# Mutating a nanobody against a probable chorismate pyruvate-lyase

The target, a probable chorismate pyruvate-lyase from Methylococcaceae: MESWVFERGSLTRRLKAACGADFNVRVIRQGFAHPFPDEALLLKLRSGRRALVREVELRSRERRLVLARSVLPAQTLKGAGRRLAHLGNRPLGEILFASRRPRRHGFEAALAEDRHWRPAVRAGSGSAGPVWGRRSLYSIAGRPLLVAEFFLPAVLSVPESA

The starting nanobody, numbered sequentially like the target: QVQLVESGGSLVQPGGSLRLSCAASGRSFSTYTMGWFRQAPGKEREFVAAITPAGLPPNYADSAKGRFTLSRDNTKNTVYLQMNSLKPDDTAVYYCAARRSFSPSSREEDYDYWGQGTQVTVSS

Predicted starting complex, target first:
């Protein structure tokens, strides 16, 4: 589990390599919405400002491996970040790590009961036990975005090394 | 399972400074959000400040902004609250708290582990 949680590179690329053709992304929701208060604080968004919120499942066939929540301020979706608004079923990590200059300014991880993790985990986890969550603050051309990933039990069935 | 021990509480004069420390023992200090709360006599316990596991910019109560600085050292499992320009209204028992999440909270019921508190008295 911790090898996945503390992955320093592209989590998406690593899961794709391990799952092969079974790897897929399912978009749960995407649209402009109010970030959670702590997300707004980390993104330095003014109160009441909306951001593009994207929630997806990273999957191996029907098995849900990771719930991912991305929060992208409108300014981040301009210029170099423009393609992030038009991902479709592509994982955000493909665009983010395709850039020569994605900088991870912050990284946090915690293990907690699903009630401590926002509705996104509760809606998708179905787990009775604690769930690892991680949160990364990235920038693209000096403009911030947040990515949170919540690791579901099925991720343990995926090989950790090639 | 973390145990928290505050230290540094003292009697100081108005306008003075004081540094509180919270030493954590147990596992996984670097994965907890750490907070400070305070309780003055006859008042409810109130939020002072919180800092995320990685030490991203701290969240401060309005009463603390500009005067208090919260920091952490994950190599020493310690959280520090630097308090400057102290006022009589800052007199309280100060509590260190730990939350099993990377999201800070100003609500005391969201914190899982608590220290015993340290007394700060601001009086001439």
């Amino acid at each position: 589990m911790e090898s996945w949680v503390f992955e320093r590179g592209s989590l998406t690329r690593r899961l794709k390599a391990a799952c092969g053709a079974d790897f897929n992304v399912r978009v749960i929701r995407q649209g402009f919405a109010h970030p959670f208060p702590d997300e707004a604080l980390l993104l330095k968004l003014r109160s009441g400002r909306r951001a593009l919120v994207r929630e997806v499942e990273l999957r191996s066939r029907e098995r849900r491996l990771v719930l991912a929540r991305s929060v992208l301020p409108a300014q981040t979706l301009k210029g170099a970040g423009r393609r992030l608004a038009h991902l479709g079923n592509r994982p955000l990590g493909e665009i983010l790590f395709a850039s020569r200059r994605p900088r991870r300014h912050g990284f946090e991880a915690a293990l907690a009961e699903d009630r401590h993790w926002r509705p996104a985990v509760r809606a998708g986890s179905g787990s009775a036990g604690p769930v690892w969550g991680r949160r990364s603050l990235y920038s693209i051309a000096g403009r911030p975005l947040l990515v949170a990933e919540f690791f579901l039990p099925a991720v343990l069935s995926v090989p950790e090394s090639a | 399972q973390v145990q928290l021990v505050e230290s540094g509480g003292s009697l100081v004069q108005p306008g003075g400074s004081l540094r509180l420390s919270c030493a954590a023992s147990g596992r996984s200090f670097s994965t907890y959000t750490m907070g400070w709360f305070r309780q003055a006599p006859g008042k409810e316990r109130e939020f002072v400040a919180a800092i995320t596991p990685a030490g991203l910019p701290p969240n401060y109560a309005d009463s603390a902004k500009g005067r208090f600085t919260l920091s952490r050292d994950n190599t020493k499992n310690t959280v520090y609250l630097q308090m400057n320009s102290l006022k009589p209204d800052d007199t309280a028992v100060y509590y260190c708290a730990a939350r099993r999440s990377f999201s800070p909270s100003s609500r005391e019921e969201d914190y899982d582990y608590w220290g015993q508190g340290t007394q700060v008295t601001v009086s001439s």

All structures and outcomes here are computed rather than measured.

## A54F/R99L

A54 in CDR2 and R99 in CDR3 have no assignable contacts, because the starting nanobody has no reliable pose. The pair is predicted to be deleterious. The pose stays uncertain, so contacts cannot explain why.

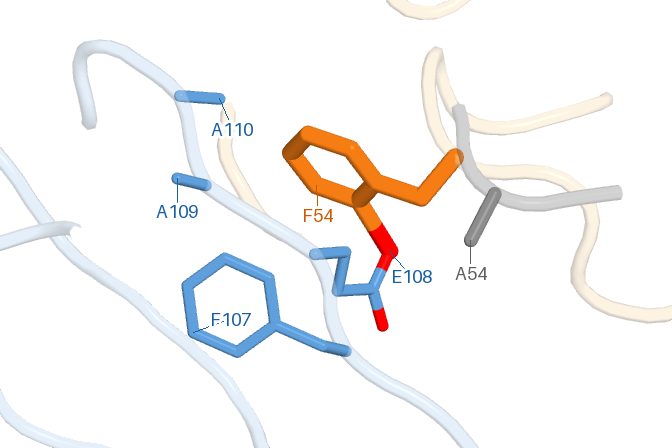
A54F near target F107, E108, A109 and A110, with the old side chain gray, the new one orange and the target blue. The close-ups each come from a single predicted structure, whose polar contacts are dashed; the description keeps to bonds found in a majority of the models.

## N59F/R107T

N59 in CDR2 and R107 in CDR3 likewise have no known partners. Predicted affinity rises, making this the running best. A pose emerges with F59 against target P37 and L41, while T107 makes no lasting contact. Covering that nonpolar patch may help, though neither mutation is tested alone.

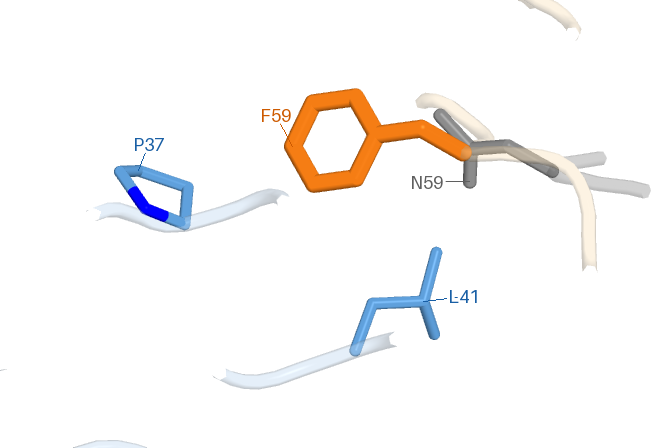
N59F beside target P37 and L41.

## S101I/F102Q/D110W

In CDR3, S101 grazes target A110 and A112, and D110 forms a salt bridge with target R115. F102 lies against target E108, A110, G133, R134, R135 and F150. Predicted affinity falls sharply, and no credible pose remains. Losing both a well-packed ring and a charge pair is a plausible cause.

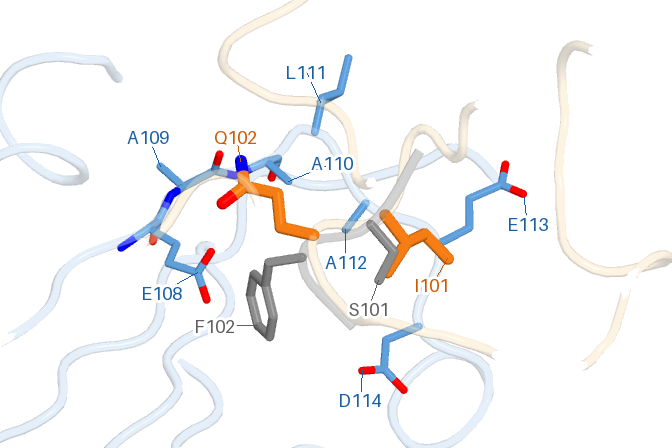
F102Q/S101I overlaid on the earlier pose, with target E108 through D114.

## A54F/P57L/R99L

A54 touches target E108 and makes a backbone hydrogen bond to it. P57, also in CDR2, brushes target L41 and L42, while R99 sits near the like-charged target R115. The trio is predicted to be strongly beneficial and becomes the running best.

F54 keeps the bond and adds target F6, F107 and A109. L57 rests on target D38, L41 and L42, and L99 just reaches target H116. More nonpolar contact and less repulsion probably contribute. A54F/R99L was unfavorable in the starting sequence, so its effect may depend on its surroundings.

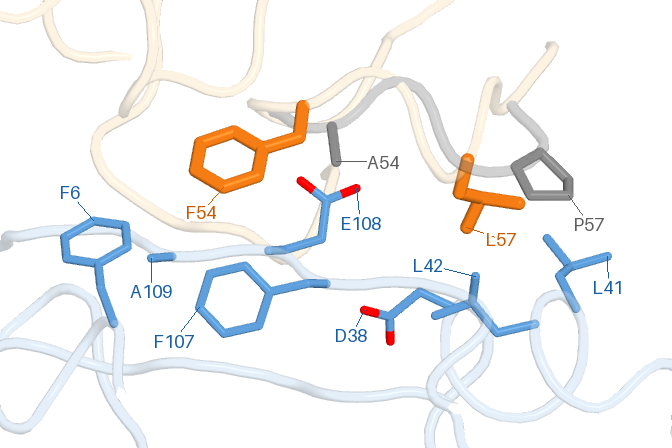
A54F/P57L among target F6, D38, L41, L42, F107, E108 and A109.

## T31S/L56V/D112E

T31 in CDR1 touches target W132, and L56 in CDR2 covers target L42, G106 and E108. D112 in CDR3 pairs with target R115 and hydrogen-bonds to H116. The result is a steep fall in predicted affinity, with no dependable pose. These mutations look conservative, but valine may reach too little and glutamate too far.

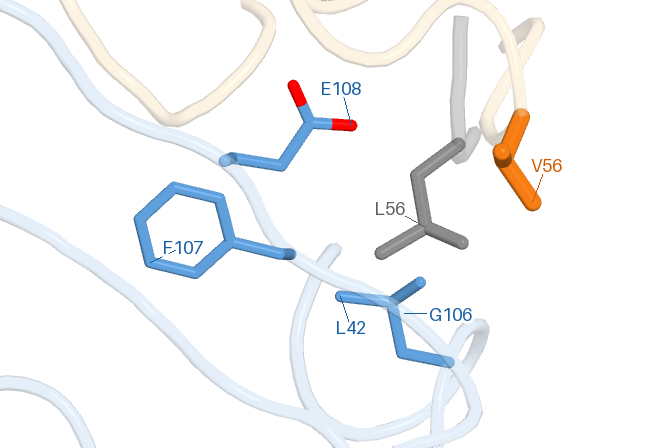
L56V overlaid on the earlier pose, near target L42, G106, F107 and E108.

## S28T/P58I/P104L

S28 in CDR1 and P58 in CDR2 make no steady contact, while P104 in CDR3 leans on target D38. Predicted affinity rises greatly, and this becomes the running best.

T28 and I58 stay off the target. L104 makes a backbone hydrogen bond to target D38, plausibly through the NH that proline lacks. Binder R100 and S101 gain packing on target E113 and A112, although other contacts disappear. Replacing two prolines may let the loops settle differently.

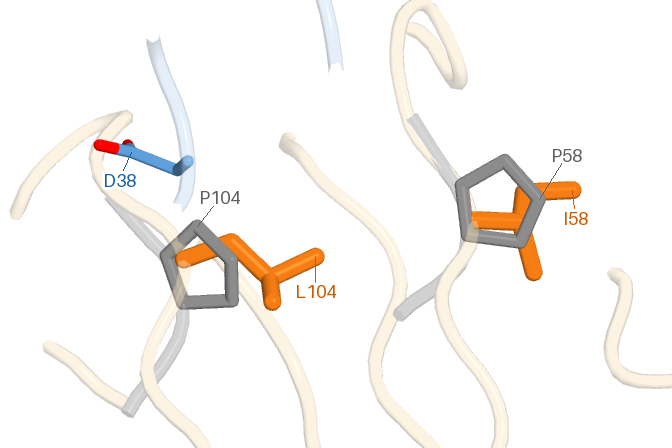
P104L/P58I with target D38.

## Y32F/F54I/S101H

Y32 in CDR1 skims target A110 and L111. F54 spans target F6 and F107 through A109, and S101 touches target A112 and H116. This design is predicted to be strongly deleterious. F32 has no steady partner, I54 keeps only target E108, and H101 bonds to the backbone of target H116. Lost aromatic packing may matter, as may the loss of binder R100's backbone bond to target E113.

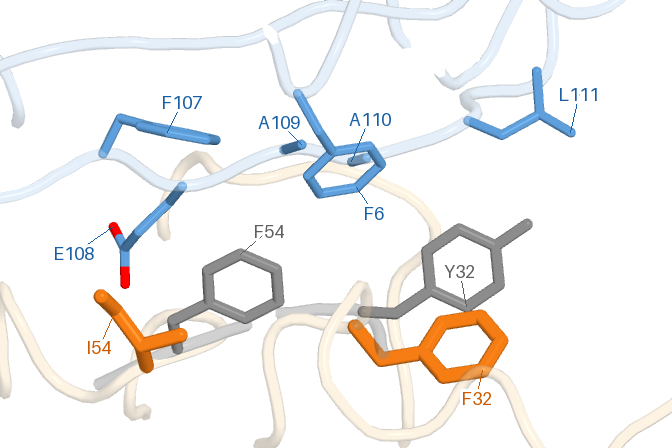
F54I/Y32F near target F6 and F107 through L111.

## Y32V/Y111E

Y32 only skims target A110 and L111, and Y111 in CDR3 only brushes target R115. Predicted affinity drops steeply and the pose becomes uncertain. Such light contacts do not explain this, though the tyrosines may support the nanobody's own loops.

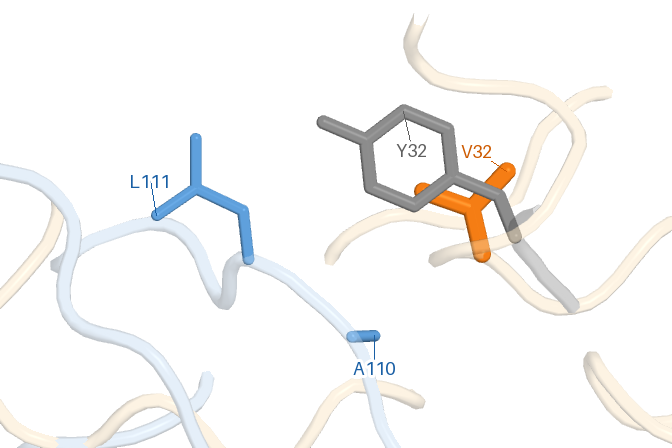
Y32V overlaid on the earlier pose, beside target A110 and L111.

## Y32L/T52Q/L57R

Besides Y32's light contacts, T52 in CDR2 hydrogen-bonds to target E108, and L57 covers target D38, L41 and L42. The combination is predicted to be highly deleterious, leaving no reliable pose. Glutamine may be too long for the threonine's site, and arginine brings charge to a leucine patch.

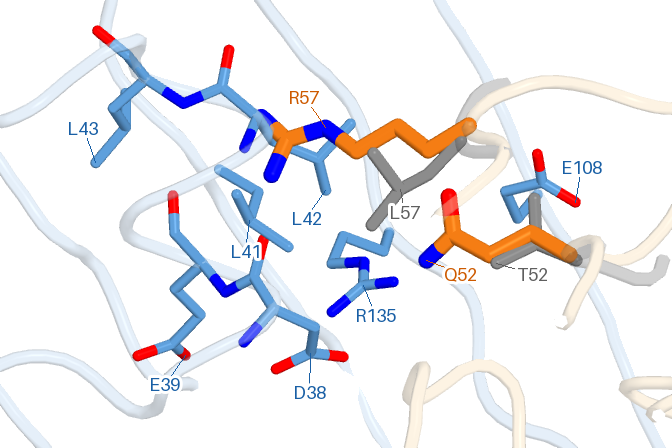
L57R/T52Q overlaid on the earlier pose, near target D38, L41, L42, E108 and R135.

## F59W/F102I/Y111H

F59 rests on target L41, F102 nestles among target E108, G133 through R135 and F150, and Y111 brushes target R115. Predicted affinity falls a long way, and the nanobody cannot be placed with confidence. Isoleucine may fill the F102 site poorly, but either other mutation could contribute.

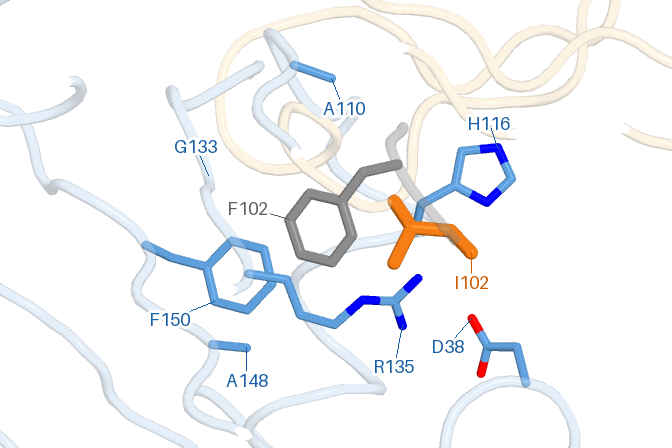
F102I overlaid on the earlier pose, near target A110, G133, R135, A148 and F150.

## G55T/R100H

G55 in CDR2 grazes target E108. R100 in CDR3 holds target E113 through packing, a salt bridge and a backbone-to-backbone hydrogen bond. The pair is predicted to be strongly deleterious, with no trustworthy pose. Mostly neutral histidine is a poor salt-bridge partner, and threonine may resist a backbone shape that glycine allows.

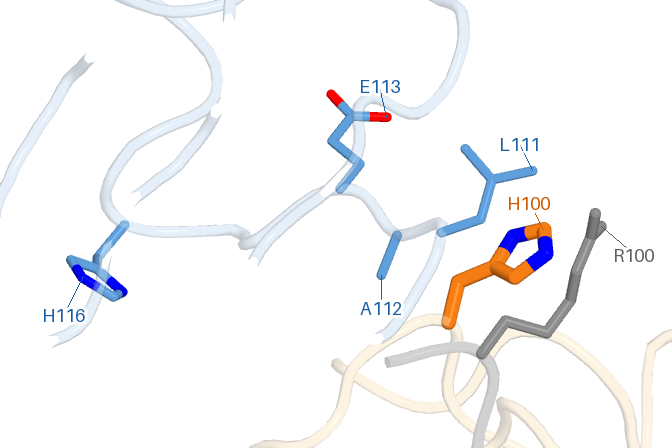
R100H near target L111, A112, E113 and H116.

## L104R/E109W

In CDR3, L104 and E109 make backbone hydrogen bonds to target D38 and R115, respectively. Predicted affinity falls sharply. W109 keeps its bond, while R104 trades its bond for packing on target D38 and L41. Binder F59 loses target L41, suggesting that the long arginine may crowd that patch.

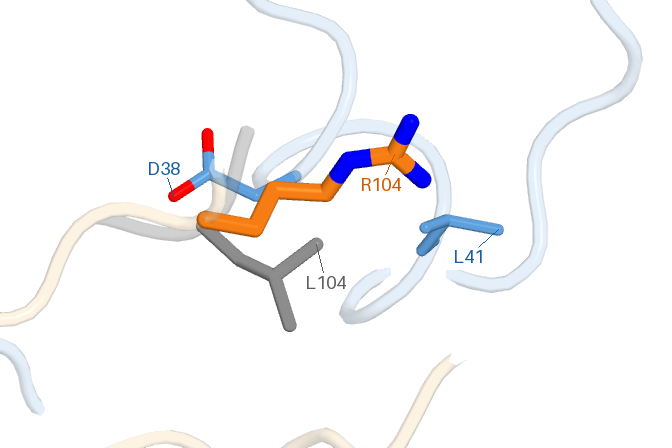
L104R beside target D38 and L41.

## T52G/F54Q/L57A

T52 bonds to target E108, F54 spans target F6 and F107 through A109, and L57 covers target D38, L41 and L42. This design is predicted to be deleterious. G52 hardly reaches target E108, Q54 touches only that residue, and A57 loses target D38. Binder L56 also loses its backbone bond to target E108, so CDR2 probably sits more loosely.

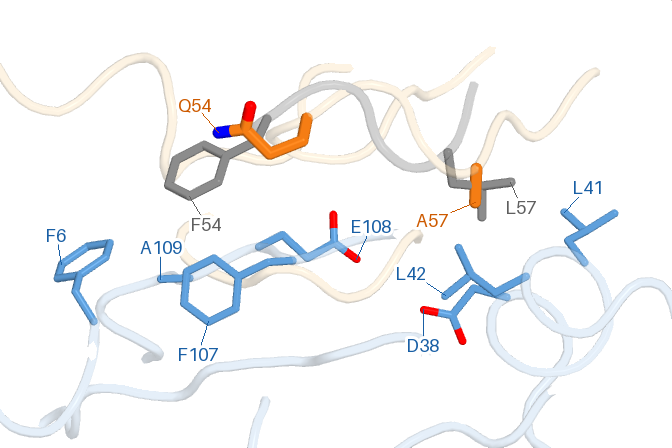
F54Q/L57A among target F6, D38, L41, L42, F107, E108 and A109.

## F54L/F59N/L104F

F54 covers its patch around target F107, F59 touches target L41, and L104 bonds to target D38. A large fall in predicted affinity follows. L54 loses target F6 and A109, and N59 only grazes target L41. F104 keeps the bond and adds packing on target D38 and L41, which apparently cannot offset the two lost CDR2 rings.

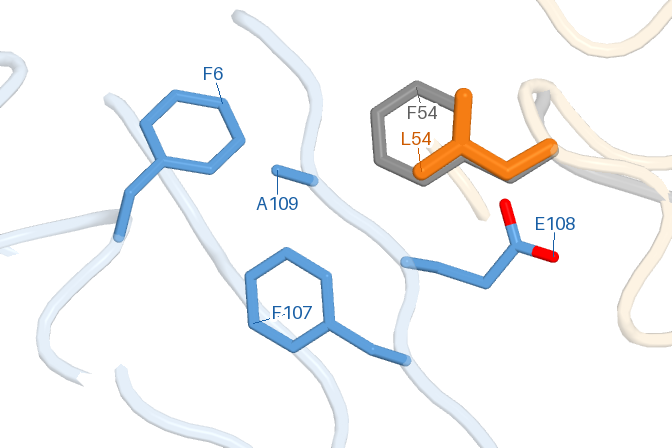
F54L near target F6, F107, E108 and A109.

## L56S/F102I/L104V

L56 covers target L42, G106 and E108, F102 reaches target G133 and F150 among others, and L104 bonds to target D38. The trio is predicted to be very deleterious. S56 gains a hydrogen bond to target E108 but loses L42 and G106. I102 shifts toward target A109 and A110, leaving G133 and F150, while V104 loses its bond. The smaller side chains probably fit less well.

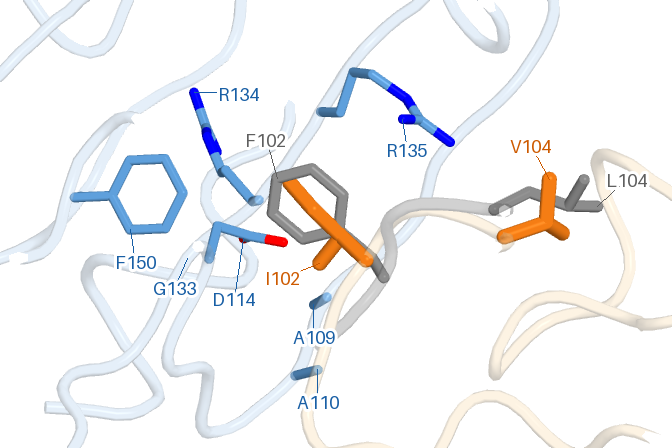
F102I/L104V near target A109, A110, G133, R134, R135 and F150.

## F54A/L99R

F54 spans target F6 and F107 through A109, and L99 now rests on target H116. Restoring both starting residues makes predicted affinity fall. A54 keeps only target E108, while R99 hydrogen-bonds to target H116. This supports F54 and L99 as a useful pair here, without separating their contributions.

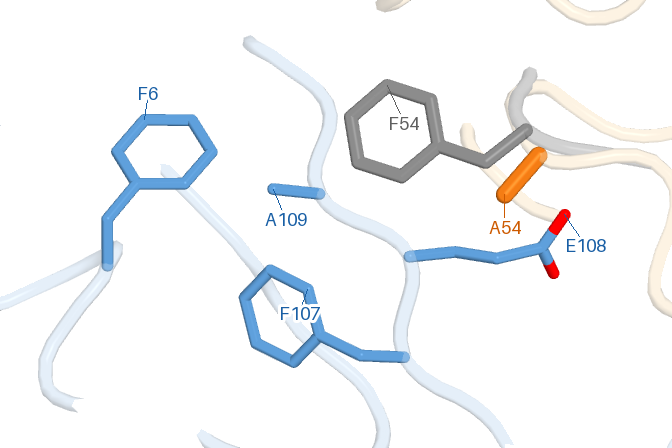
F54A near target F6, F107, E108 and A109.

## L56F/L57K

L56 and L57 both touch target L42, with L56 also on target G106 and E108, and L57 on target D38 and L41. Predicted affinity falls steeply, and no convincing pose survives. The ring may be too bulky, and lysine's charge may suit the target's leucines poorly.

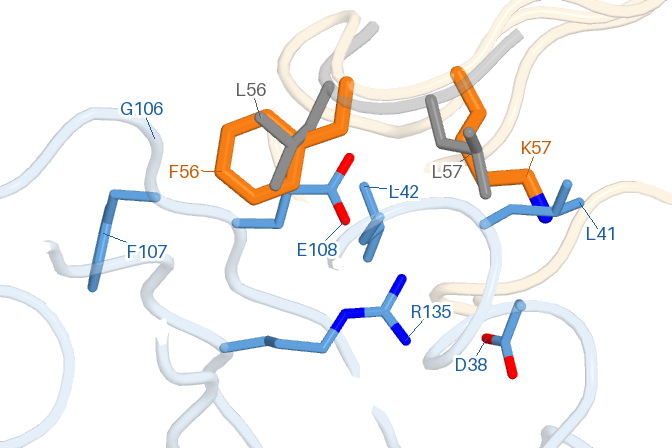
L56F/L57K near target D38, L41, L42, G106, F107 and E108.

## What this target wants from a binder

The best design carries S28T/A54F/P57L/P58I/N59F/R99L/P104L/R107T. It has a confident modelled interface and far higher predicted affinity than the start.

Its sequence: QVQLVESGGSLVQPGGSLRLSCAASGRTFSTYTMGWFRQAPGKEREFVAAITPFGLLIFYADSAKGRFTLSRDNTKNTVYLQMNSLKPDDTAVYYCAALRSFSLSSTEEDYDYWGQGTQVTVSS

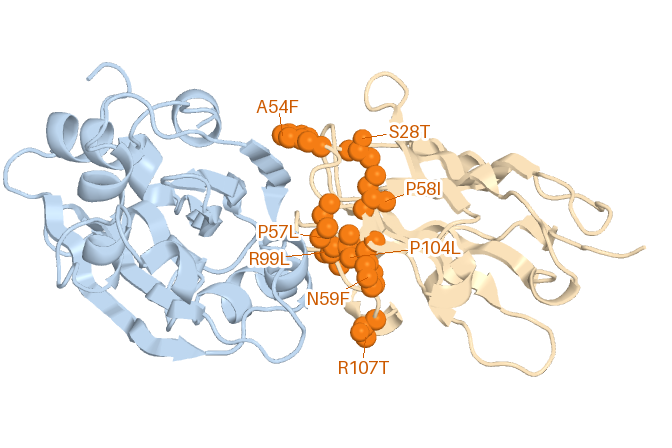
The final complex, with the target pale blue, the nanobody pale orange and the mutated side chains as orange spheres.

In CDR2, the predictions favor nonpolar side chains: aromatic F54 on target F6 and F107, leucines at 56 and 57 around target L42, and F59 on target L41. Small, polar T52 and the backbones of binder residues 54 and 56 hydrogen-bond to target E108.

In CDR3, they favor aromatic F102 against target G133 through R135 and F150, uncharged L99 and small S101 by target H116, and L104 with its backbone bonded to target D38. Binder R100 and D112 supply charges opposite target E113 and R115.

The predictions argue against shrinking the phenylalanines, putting a positive charge at binder position 57, disturbing those salt bridges, or replacing the lightly contacting Y32 and Y111. Because every design changes several residues, these preferences are inferred from combinations.